# Fitting an antibody to a helix-turn-helix protein

The site on this helix-turn-helix target mixes oily side chains with charged and polar ones, spread over helices and loops. A binder has to cover the nonpolar surface while leaving each polar group a partner or access to water.

Target sequence: MFPNLKAEMARRNISIKEISNVLGVSEKTVRNYLNGRSKISWFDVIKIQNSFFPELKVGYLFDINLKDHSFNN

Starting antibody Fv: VH: QVQLVQSGAEVKKPGSSVKVSCKASGGFSNDDTISWVRQAPGQGLEYLGWILTVVGRTKYNEKFKGRVTITADKSTSTAYMELSSLRSEDTAVYYCARRVFNDKSLHYKDYWGQGTMVTVSS VL: DVVMTQSPLSLPVTLGQPASISCRSSQSLTGPYGSPNLYWFQQRPGQSPRRLIYKVSNRDSGVPDRFSGSGSGTDFTLKISRVEAEDVGVYYCMQALQQPYTFGQGTKLEIK

Here is the predicted structure of the unmutated complex.
């Protein structure tokens, strides 16, 4: 889930541990967000974008459709 | 209320270093960033860099390559900016600024320290 | 570096009249995946800077609605619909799309 977010994390060497520390949650919780087992709150979306990707649109980072990319934000 | 308190004014000789502190009242949140901005007398604002305080990730203005170091100490809720190899052109007021998430407005708010005058004179 | 150019640099205004400050970037702040992180700051005499507007047009909490931001691409504007005495100070635009973040030169607003 969130393939663009995963790609940008990999490109910038941003770890699940860093995400978990910024959100104040466990690494398992972050993995569950990324695999779709847990819903991510808008609060946590804003914190991830502001902390690690302030130059990128939220709609790009959290797009779930690999075949139909959009730059809506 | 969130406040940032900076260390006092300093007078330095060319070639020396200065380390300015910025203490966040109420501690750092997990997602806090501290930015550093300076203002020479009668001049505009110039960005130096920032730190994501909990994880220690930094970004610097490359103009200051190798001369600026930004750190944070979570246990004391204090960020630091060190500028080395000082020149007269580095005479300025140095500000820290903090981005804090407000869960009621769902936006980040900026808070600024009072500024620290650094004078570099021969 | 992205160069931010403000005009005018000096802006005398009569109380109660509108004011408009222009900011131009040397590169587009809009991209297919980029957010237009264009900010406006106010610095009153003897004070630290204060953010007024984030992401082109969003007022920060506590900023009066007489302040508005607009623009896209390379051209951005801060407007004050009716200038009040407390609005005296220097206004800066800043881009935060590309490192290093850069400020405009500032526009000094004064009451005539």
């Amino acid at each position: 889930m969130f393939p663009n977010l995963k790609a940008e994390m990999a490109r910038r060497n941003i770890s699940i541990k860093e995400i978990s520390n910024v959100l104040g949650v466990s690494e398992k919780t972050v993995r569950n967000y990324l695999n779709g087992r847990s819903k991510i709150s808008w609060f946590d979306v804003i914190k991830i974008q502001n902390s690690f990707f302030p130059e990128l649109k939220v709609g790009y980072l959290f797009d779930i459709n690999l075949k139909d990319h959009s730059f809506n934000n | 209320q969130v406040q940032l308190v900076q260390s006092g004014a300093e007078v330095k000789k060319p070639g020396s270093s200065v380390k300015v502190s910025c203490k966040a009242s109420g501690g750092f949140s997990n997602d806090d960033t501290i930015s550093w901005v300076r203002q020479a007398p009668g001049q505009g604002l110039e960005y130096l860099g920032w730190i994501l305080t909990v994880v220690g990730r930094t970004k610097y203005n490359e103009k200051f390559k190798g001369r600026v170091t930004i750190t944070a100490d979570k246990s004391t809720s204090t960020a630091y900016m060190e500028l080395s190899s000082l020149r007269s052109e580095d005479t300025a007021v140095y500000y820290c600024a903090r981005r804090v998430f407000n869960d009621k407005s769902l936006h980040y708010k900026d808070y600024w320290g009072q500024g620290t005058m650094v004078t570099v004179s021969s | 570096d992205v160069v931010m150019t403000q005009s005018p640099l000096s802006l005398p205004v009569t109380l109660g009249q509108p004011a408009s400050i222009s900011c131009r970037s040397s590169q587009s702040l809009t991209g297919p995946y980029g957010s237009p992180n264009l900010y406006w700051f106010q610095q009153r005499p003897g004070q630290s800077p204060r953010r007024l507007i984030y992401k082109v047009s969003n007022r920060d909490s506590g900023v009066p609605d007489r302040f508005s931001g607009s623009g896209s691409g390379t051209d951005f504007t801060l407007k004050i619909s009716r200038v009040e005495a407390e609005d005296v100070g220097v206004y800066y635009c800043m881009q935060a799309l590309q490192q290093p973040y850069t400020f405009g030169q500032g526009t000094k607003l004064e009451i005539k």

Binder residues are marked HC (heavy chain) or LC (light chain), unmarked residues belong to the target, and numbering is sequential along each chain. All structures and binding effects here are computed, and only experiments could confirm them. Each design is made from, and compared with, the best so far, called the incumbent.

## Design 1

What follows from HC Asp31 to Ala together with HC Tyr108 to Phe?

Prediction: The design ranks lower than the starting antibody. HC Ala31 still lies against Lys47, and HC Phe108 keeps the Asn50 contact while adding Ile46, but HC Arg99 loses its hydrogen bond to Asn50. The added packing may not repay the lost polar interaction.

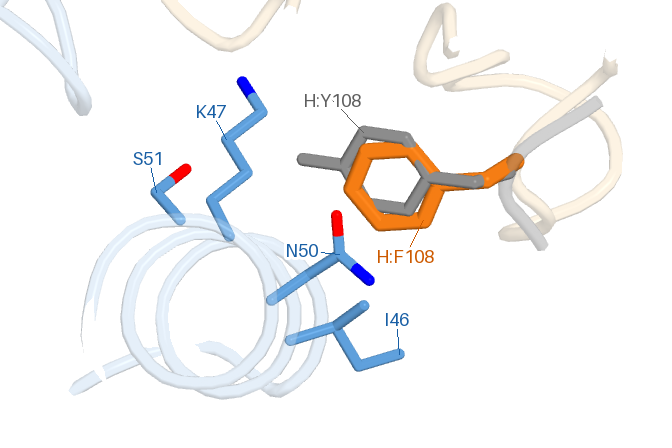
HC Tyr108 to Phe beside Ile46 and Asn50, with the old side chain gray, the new one orange and target residues blue. In every panel, a dashed line is a polar contact in that particular model; the text counts only contacts that most of the models share.

## Design 2

How does the binder fare with HC Leu106 to Tyr and LC Asn37 to Tyr?

Prediction: It comes out far behind. In the incumbent, HC Leu106 rests on Phe43 and LC Asn37 hydrogen-bonds to the Pro54 backbone. The variant cannot be placed reliably, so crowding by the rings is only a guess.

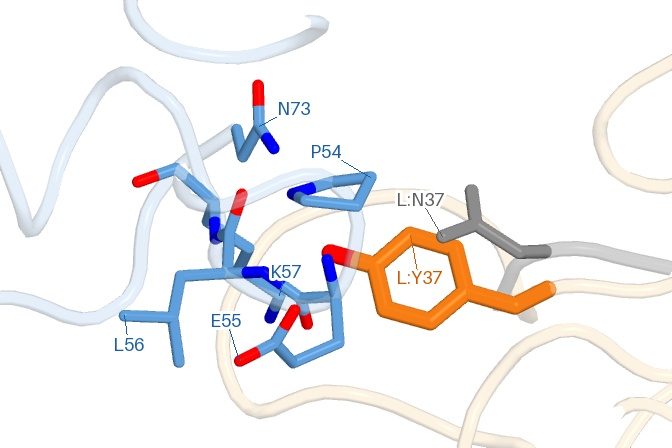
LC Asn37 to Tyr near Pro54 and Glu55, overlaid on the incumbent's pose.

## Design 3

What is the joint effect of HC Asn30 to Ile, HC Trp50 to His, HC Arg57 to His and LC Tyr33 to Gln?

Prediction: The set is predicted to be severely damaging. Originally, HC Asn30 touches Val22 and HC Trp50 grazes Ser51. HC Arg57 bonds to the Asn13 backbone, forms a salt bridge with Glu18 and leans on Phe52, while LC Tyr33 pairs backbones with Lys57 and meets Tyr60. The new arrangement is uncertain, though a shorter, mostly neutral histidine is unlikely to preserve that salt bridge.

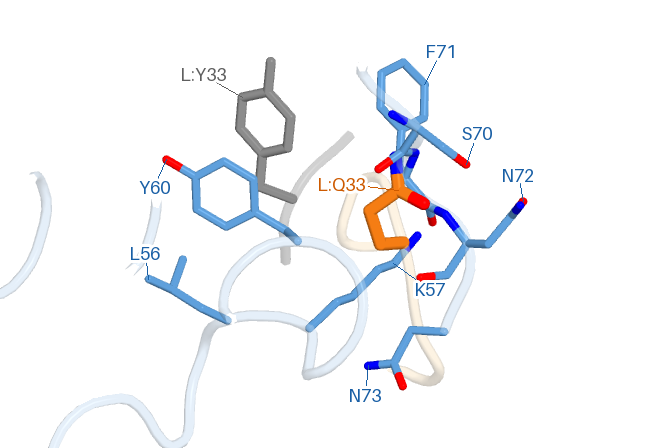
LC Tyr33 to Gln near Lys57 and Tyr60, overlaid on the incumbent's pose.

## Design 4

Where does HC Leu52 to Tyr rank on its own?

Prediction: It ranks far lower. This CDR-H2 leucine nestles among Val22, Ser51 and Phe52. No dependable pose emerges with tyrosine, whose long, rigid side chain may not fit there.

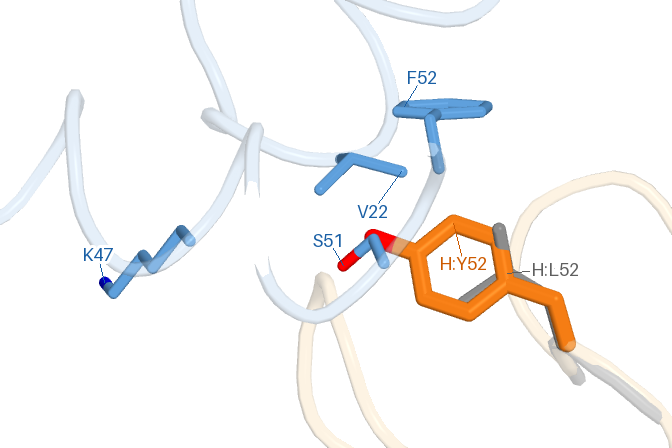
HC Leu52 to Tyr among Val22, Ser51 and Phe52, overlaid on the incumbent's pose.

## Design 5

What happens with LC Asn37 to Ser and LC Tyr101 to Phe?

Prediction: The pair is predicted to weaken binding. Both original residues sit by Pro54, the asparagine bonding to its backbone and the tyrosine just brushing it. Serine may be too short for that bond, but the modelled placement is too uncertain to tell.

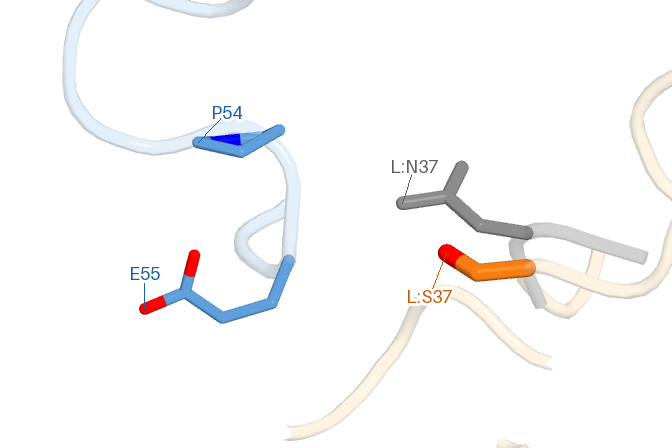
LC Asn37 to Ser beside Pro54 and Glu55.

## Design 6

How do HC Leu106 to Phe, LC Tyr33 to Phe, LC Ser35 to Asp and LC Asn37 to Pro perform together?

Prediction: They come out behind. HC Phe106 keeps the leucine's contact with Phe43, but the mutated CDR-L1 positions lose their hydrogen bonds to the backbones of Lys57, Glu55 and Pro54, along with the Tyr60 contact. Proline might reshape the loop, or aspartate might repel Glu55.

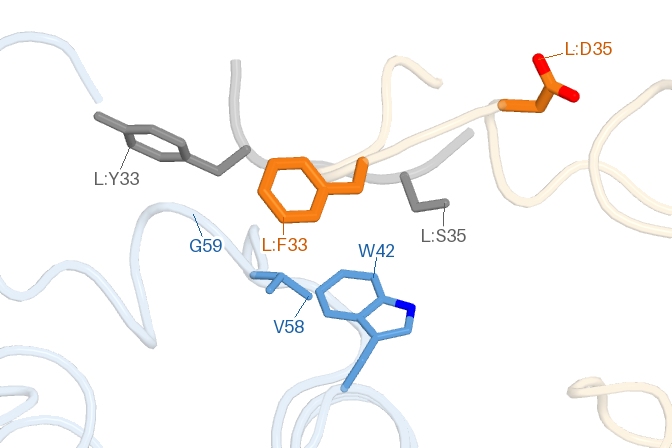
LC Tyr33 to Phe and LC Ser35 to Asp with Trp42, Val58 and Gly59, the old binder overlaid on the new pose.

## Design 7

What comes of pairing HC Arg99 to His with LC Asn37 to Lys?

Prediction: The combination is predicted to be strongly deleterious, and the starting antibody remains the incumbent. The mutations replace the hydrogen-bond partners of Asn50 and the Pro54 backbone, respectively. Both bonds may be lost, although no trustworthy pose confirms it.

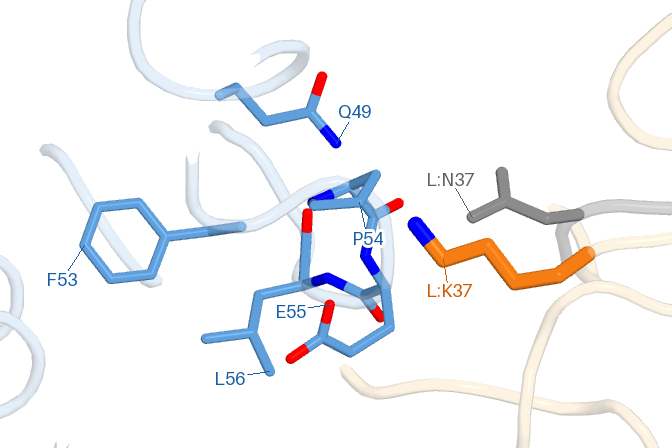
LC Asn37 to Lys near Pro54 and Glu55, overlaid on the incumbent's pose.

## Design 8

What does LC Gly34 to Tyr do?

Prediction: It is predicted to strengthen binding and is carried forward. Glycine only skims Glu55, Leu56 and Lys57, whereas tyrosine settles against Leu56. The ring probably covers nonpolar surface that glycine, lacking a side chain, leaves exposed.

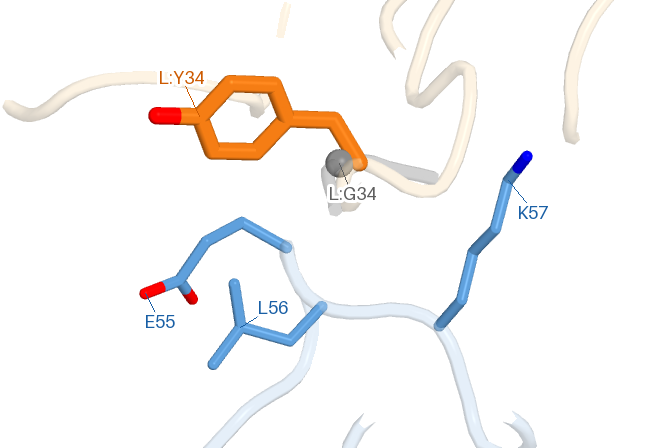
LC Gly34 to Tyr beside Glu55, Leu56 and Lys57.

## Design 9

How does HC Asp103 to Pro compare with the incumbent?

Prediction: It ranks higher and becomes the incumbent. Both residues contact Phe43, but proline offers that aromatic ring a nonpolar neighbour in place of a charge, and it may also stiffen CDR-H3. Elsewhere, LC Asn37 trades its bond to the Pro54 backbone for packing against Glu55.

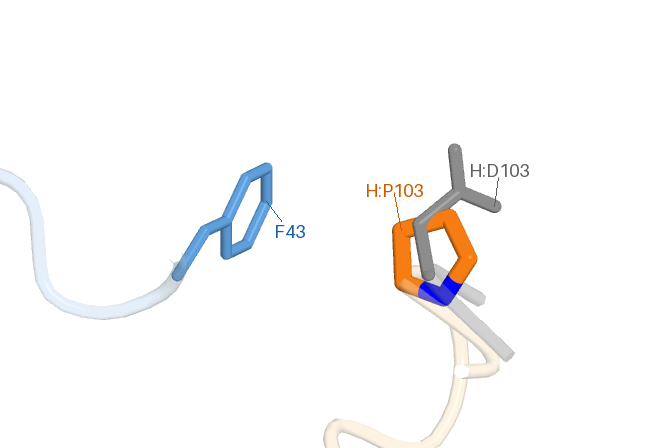
HC Asp103 to Pro beside Phe43.

## Design 10

What results from HC Pro103 to Trp with LC Ser35 to Phe?

Prediction: The design comes out far behind. HC Trp103 still meets Phe43. LC Phe35 keeps the backbone pairing with Glu55 and lies against Leu56 and Lys57, but gives up the hydrogen bond that serine now makes to the Leu56 backbone. Although LC Leu97 gains contact with Glu55, HC Phe101 loses Ile46 and Lys47, suggesting that added bulk disturbs CDR-H3 packing.

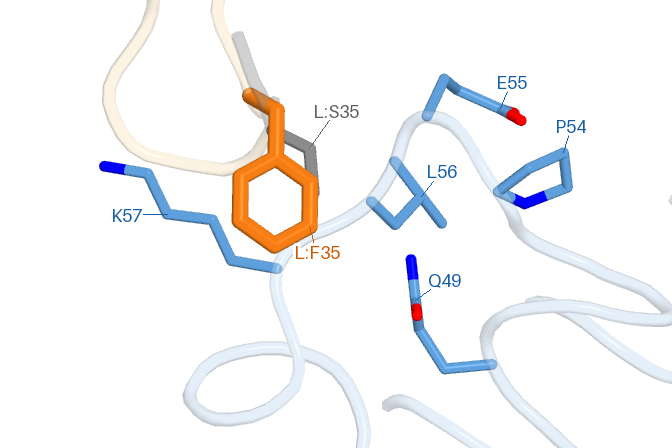
LC Ser35 to Phe beside Glu55, Leu56 and Lys57.

## Design 11

Where do HC Phe101 to Leu and LC Asn37 to Met leave the binder?

Prediction: They are predicted to be roughly neutral, so the incumbent stays. HC Leu101 holds Phe43 and Lys47 but not Ile46. LC Met37 adds Pro54 to the existing Glu55 contact and LC Leu97 reaches Glu55, while LC Ser35 loses its bond to Leu56. Gains and losses plausibly cancel.

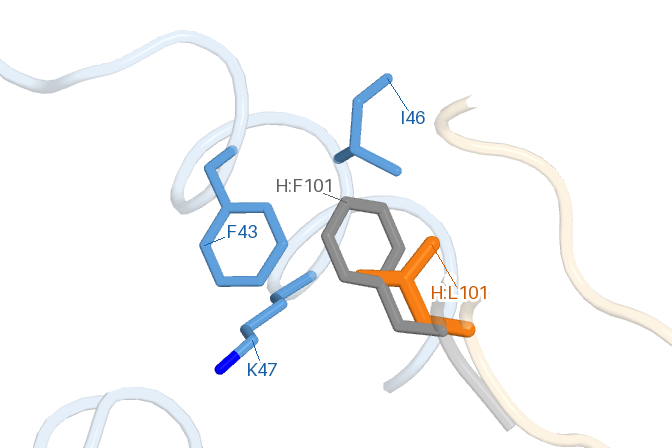
HC Phe101 to Leu beside Phe43, Ile46 and Lys47.

## Design 12

What is the effect of HC Leu106 to Pro plus LC Ser35 to Glu?

Prediction: The pair is predicted to be advantageous, and both are kept. HC Pro106 preserves the leucine's contacts with Phe43 and Ile46, and HC Tyr108 gains Lys47. LC Glu35 retains the backbone pairing with Glu55 and exchanges the Leu56 bond for packing along Glu55 and Lys57. A stiffer CDR-H3 or attraction to the positive Lys57 could each contribute.

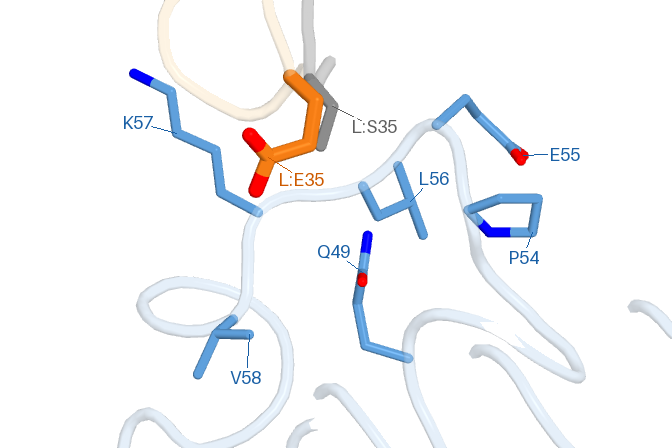
LC Ser35 to Glu beside Glu55, Leu56 and Lys57.

## Design 13

How does a design with HC Leu52 to Ile, HC Val55 to Ile, HC Arg99 to Lys and HC Asp110 to Leu fare?

Prediction: It comes out ahead and takes over as incumbent. HC Ile52 keeps Ser51 and Phe52 but releases Val22, which HC Val54 now touches. The larger HC Ile55 reaches beyond Glu18 to Asn21, Val22 and Phe52. HC Lys99 hydrogen-bonds to Asn50, which the arginine by this stage only grazes, and neither residue at HC position 110 engages the target steadily.

Meanwhile, HC His107 picks up Ile46 as HC Phe101 and HC Pro106 lose it, and the proline also leaves Phe43. Fuller CDR-H2 packing and the renewed hydrogen bond are plausible causes, but no mutation is isolated.

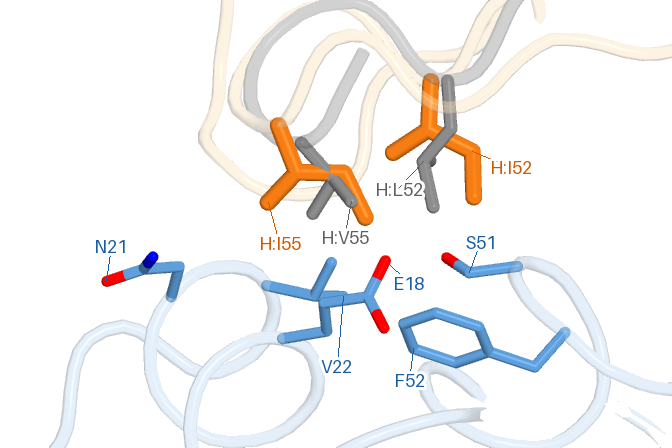
HC Val55 to Ile and HC Leu52 to Ile among Glu18, Asn21, Val22, Ser51 and Phe52.

## Design 14

What follows from HC Ile52 to Trp, HC Tyr108 to Asn, LC Gly31 to Asp and LC Tyr34 to His?

Prediction: The set is predicted to weaken binding greatly. In the incumbent, HC Ile52 meets Ser51 and Phe52, HC Tyr108 spans Ile46, Lys47 and Asn50, LC Gly31 brushes Lys57, and LC Tyr34 covers Glu55 and Leu56. The new contacts cannot be assigned with confidence, though a large ring at HC position 52 recalls Design 4.

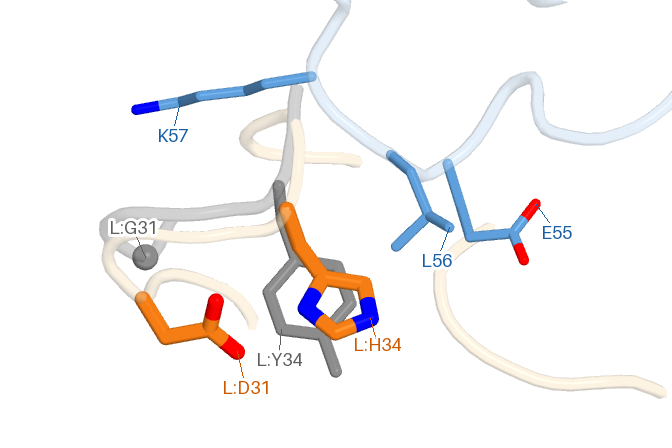
LC Tyr34 to His and LC Gly31 to Asp near Glu55, Leu56 and Lys57.

## Design 15

What does HC Asn30 to Met do by itself?

Prediction: The design ranks lower. Methionine keeps the Val22 contact and adds Gly24. HC Phe101 regains Ile46 and HC Pro106 regains Phe43, while HC His107 loses Ile46. These contacts do not readily explain the decline.

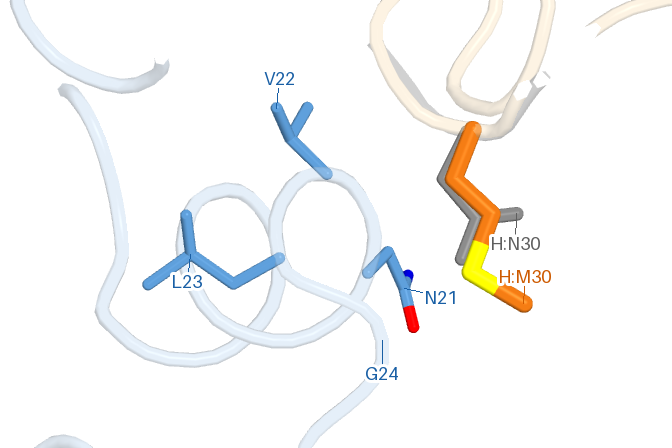
HC Asn30 to Met beside Val22 and Gly24.

## Design 16

How does the binder respond to HC Arg57 to Ile?

Prediction: The mutation is predicted to be deleterious. Isoleucine touches Glu18 but forfeits the salt bridge, the bond to the Asn13 backbone and the Phe52 contact. HC Asn30 gains a bond to the Asn21 backbone, and CDR-H3 contacts shift as in Design 15, apparently without making up for arginine's reach and charge.

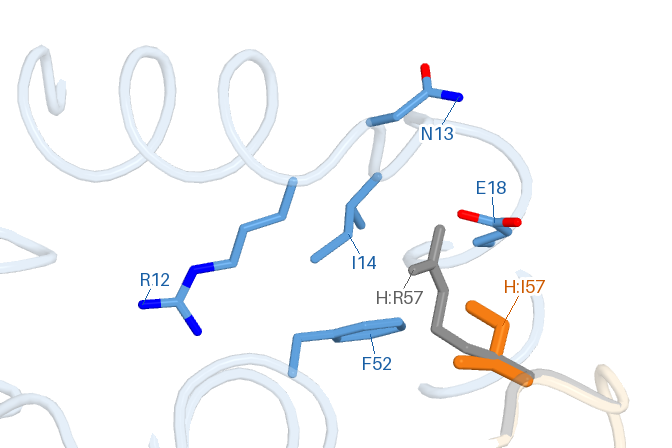
HC Arg57 to Ile beside Asn13, Glu18 and Phe52.

## Design 17

What happens with HC Thr33 to Tyr, HC Phe101 to Tyr, LC Gly31 to Tyr and LC Asn37 to Ile?

Prediction: The design comes out behind. HC Tyr33 grazes Asn50, as threonine does, and also Ser51. LC Tyr31 loses glycine's faint touch on Lys57, and LC Ile37 stays against Glu55. HC Tyr101 keeps Phe43 but swaps Lys47 for Ile46, while HC His107 loses Ile46 and HC Tyr108 loses Lys47. Poorer coverage of Lys47 may contribute.

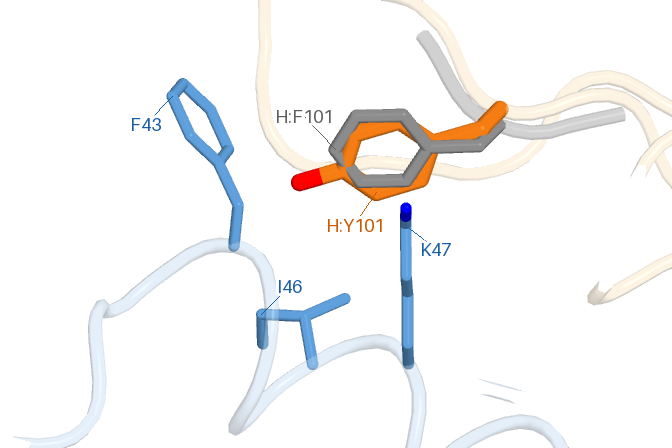
HC Phe101 to Tyr beside Phe43, Ile46 and Lys47.

## What the target wants

Design 13 is the overall best, ranking far higher than the start with a confidently predicted interface. It carries HC Leu52 to Ile, HC Val55 to Ile, HC Arg99 to Lys, HC Asp103 to Pro, HC Leu106 to Pro, HC Asp110 to Leu, LC Gly34 to Tyr and LC Ser35 to Glu.

Final sequence: VH: QVQLVQSGAEVKKPGSSVKVSCKASGGFSNDDTISWVRQAPGQGLEYLGWIITVIGRTKYNEKFKGRVTITADKSTSTAYMELSSLRSEDTAVYYCARKVFNPKSPHYKLYWGQGTMVTVSS VL: DVVMTQSPLSLPVTLGQPASISCRSSQSLTGPYYEPNLYWFQQRPGQSPRRLIYKVSNRDSGVPDRFSGSGSGTDFTLKISRVEAEDVGVYYCMQALQQPYTFGQGTKLEIK

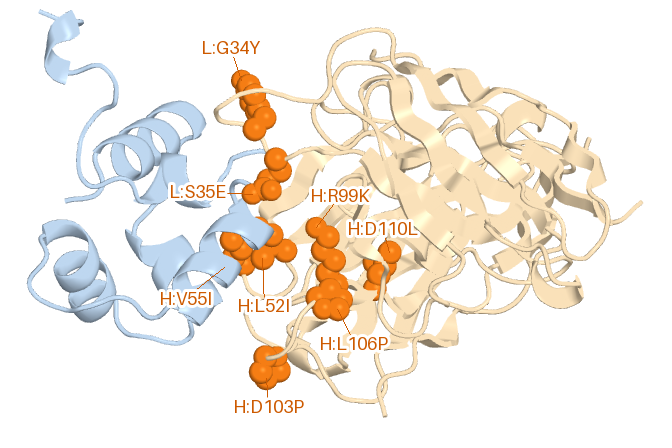
The final complex, with the target pale blue, the binder pale orange and side chains that differ from the start as orange spheres.

Around Glu18, Val22 and Phe52, the predictions favor medium aliphatic side chains, as in HC Ile52 and HC Ile55, alongside the long, positive HC Arg57. Along the helix from Phe43 to Asn50, they favor packing by HC Phe101, HC Pro103, HC His107 and HC Tyr108, with a hydrogen-bond donor such as HC Lys99. At the loop from Glu55 to Lys57, they favor backbone pairing through LC Tyr33 and LC Glu35, with the ring of LC Tyr34 on Leu56. Among the retained mutations, only LC Tyr34 and HC Pro103 are predicted to be beneficial in isolation.

The predictions argue against a large aromatic at HC position 52, replacing HC Arg57, and methionine in place of HC Asn30. Combined mutations also counsel against disrupting the CDR-L1 backbone bonds or adding bulk at HC position 103 and LC position 35 together. Extra contact appears most useful when the surrounding interactions survive it.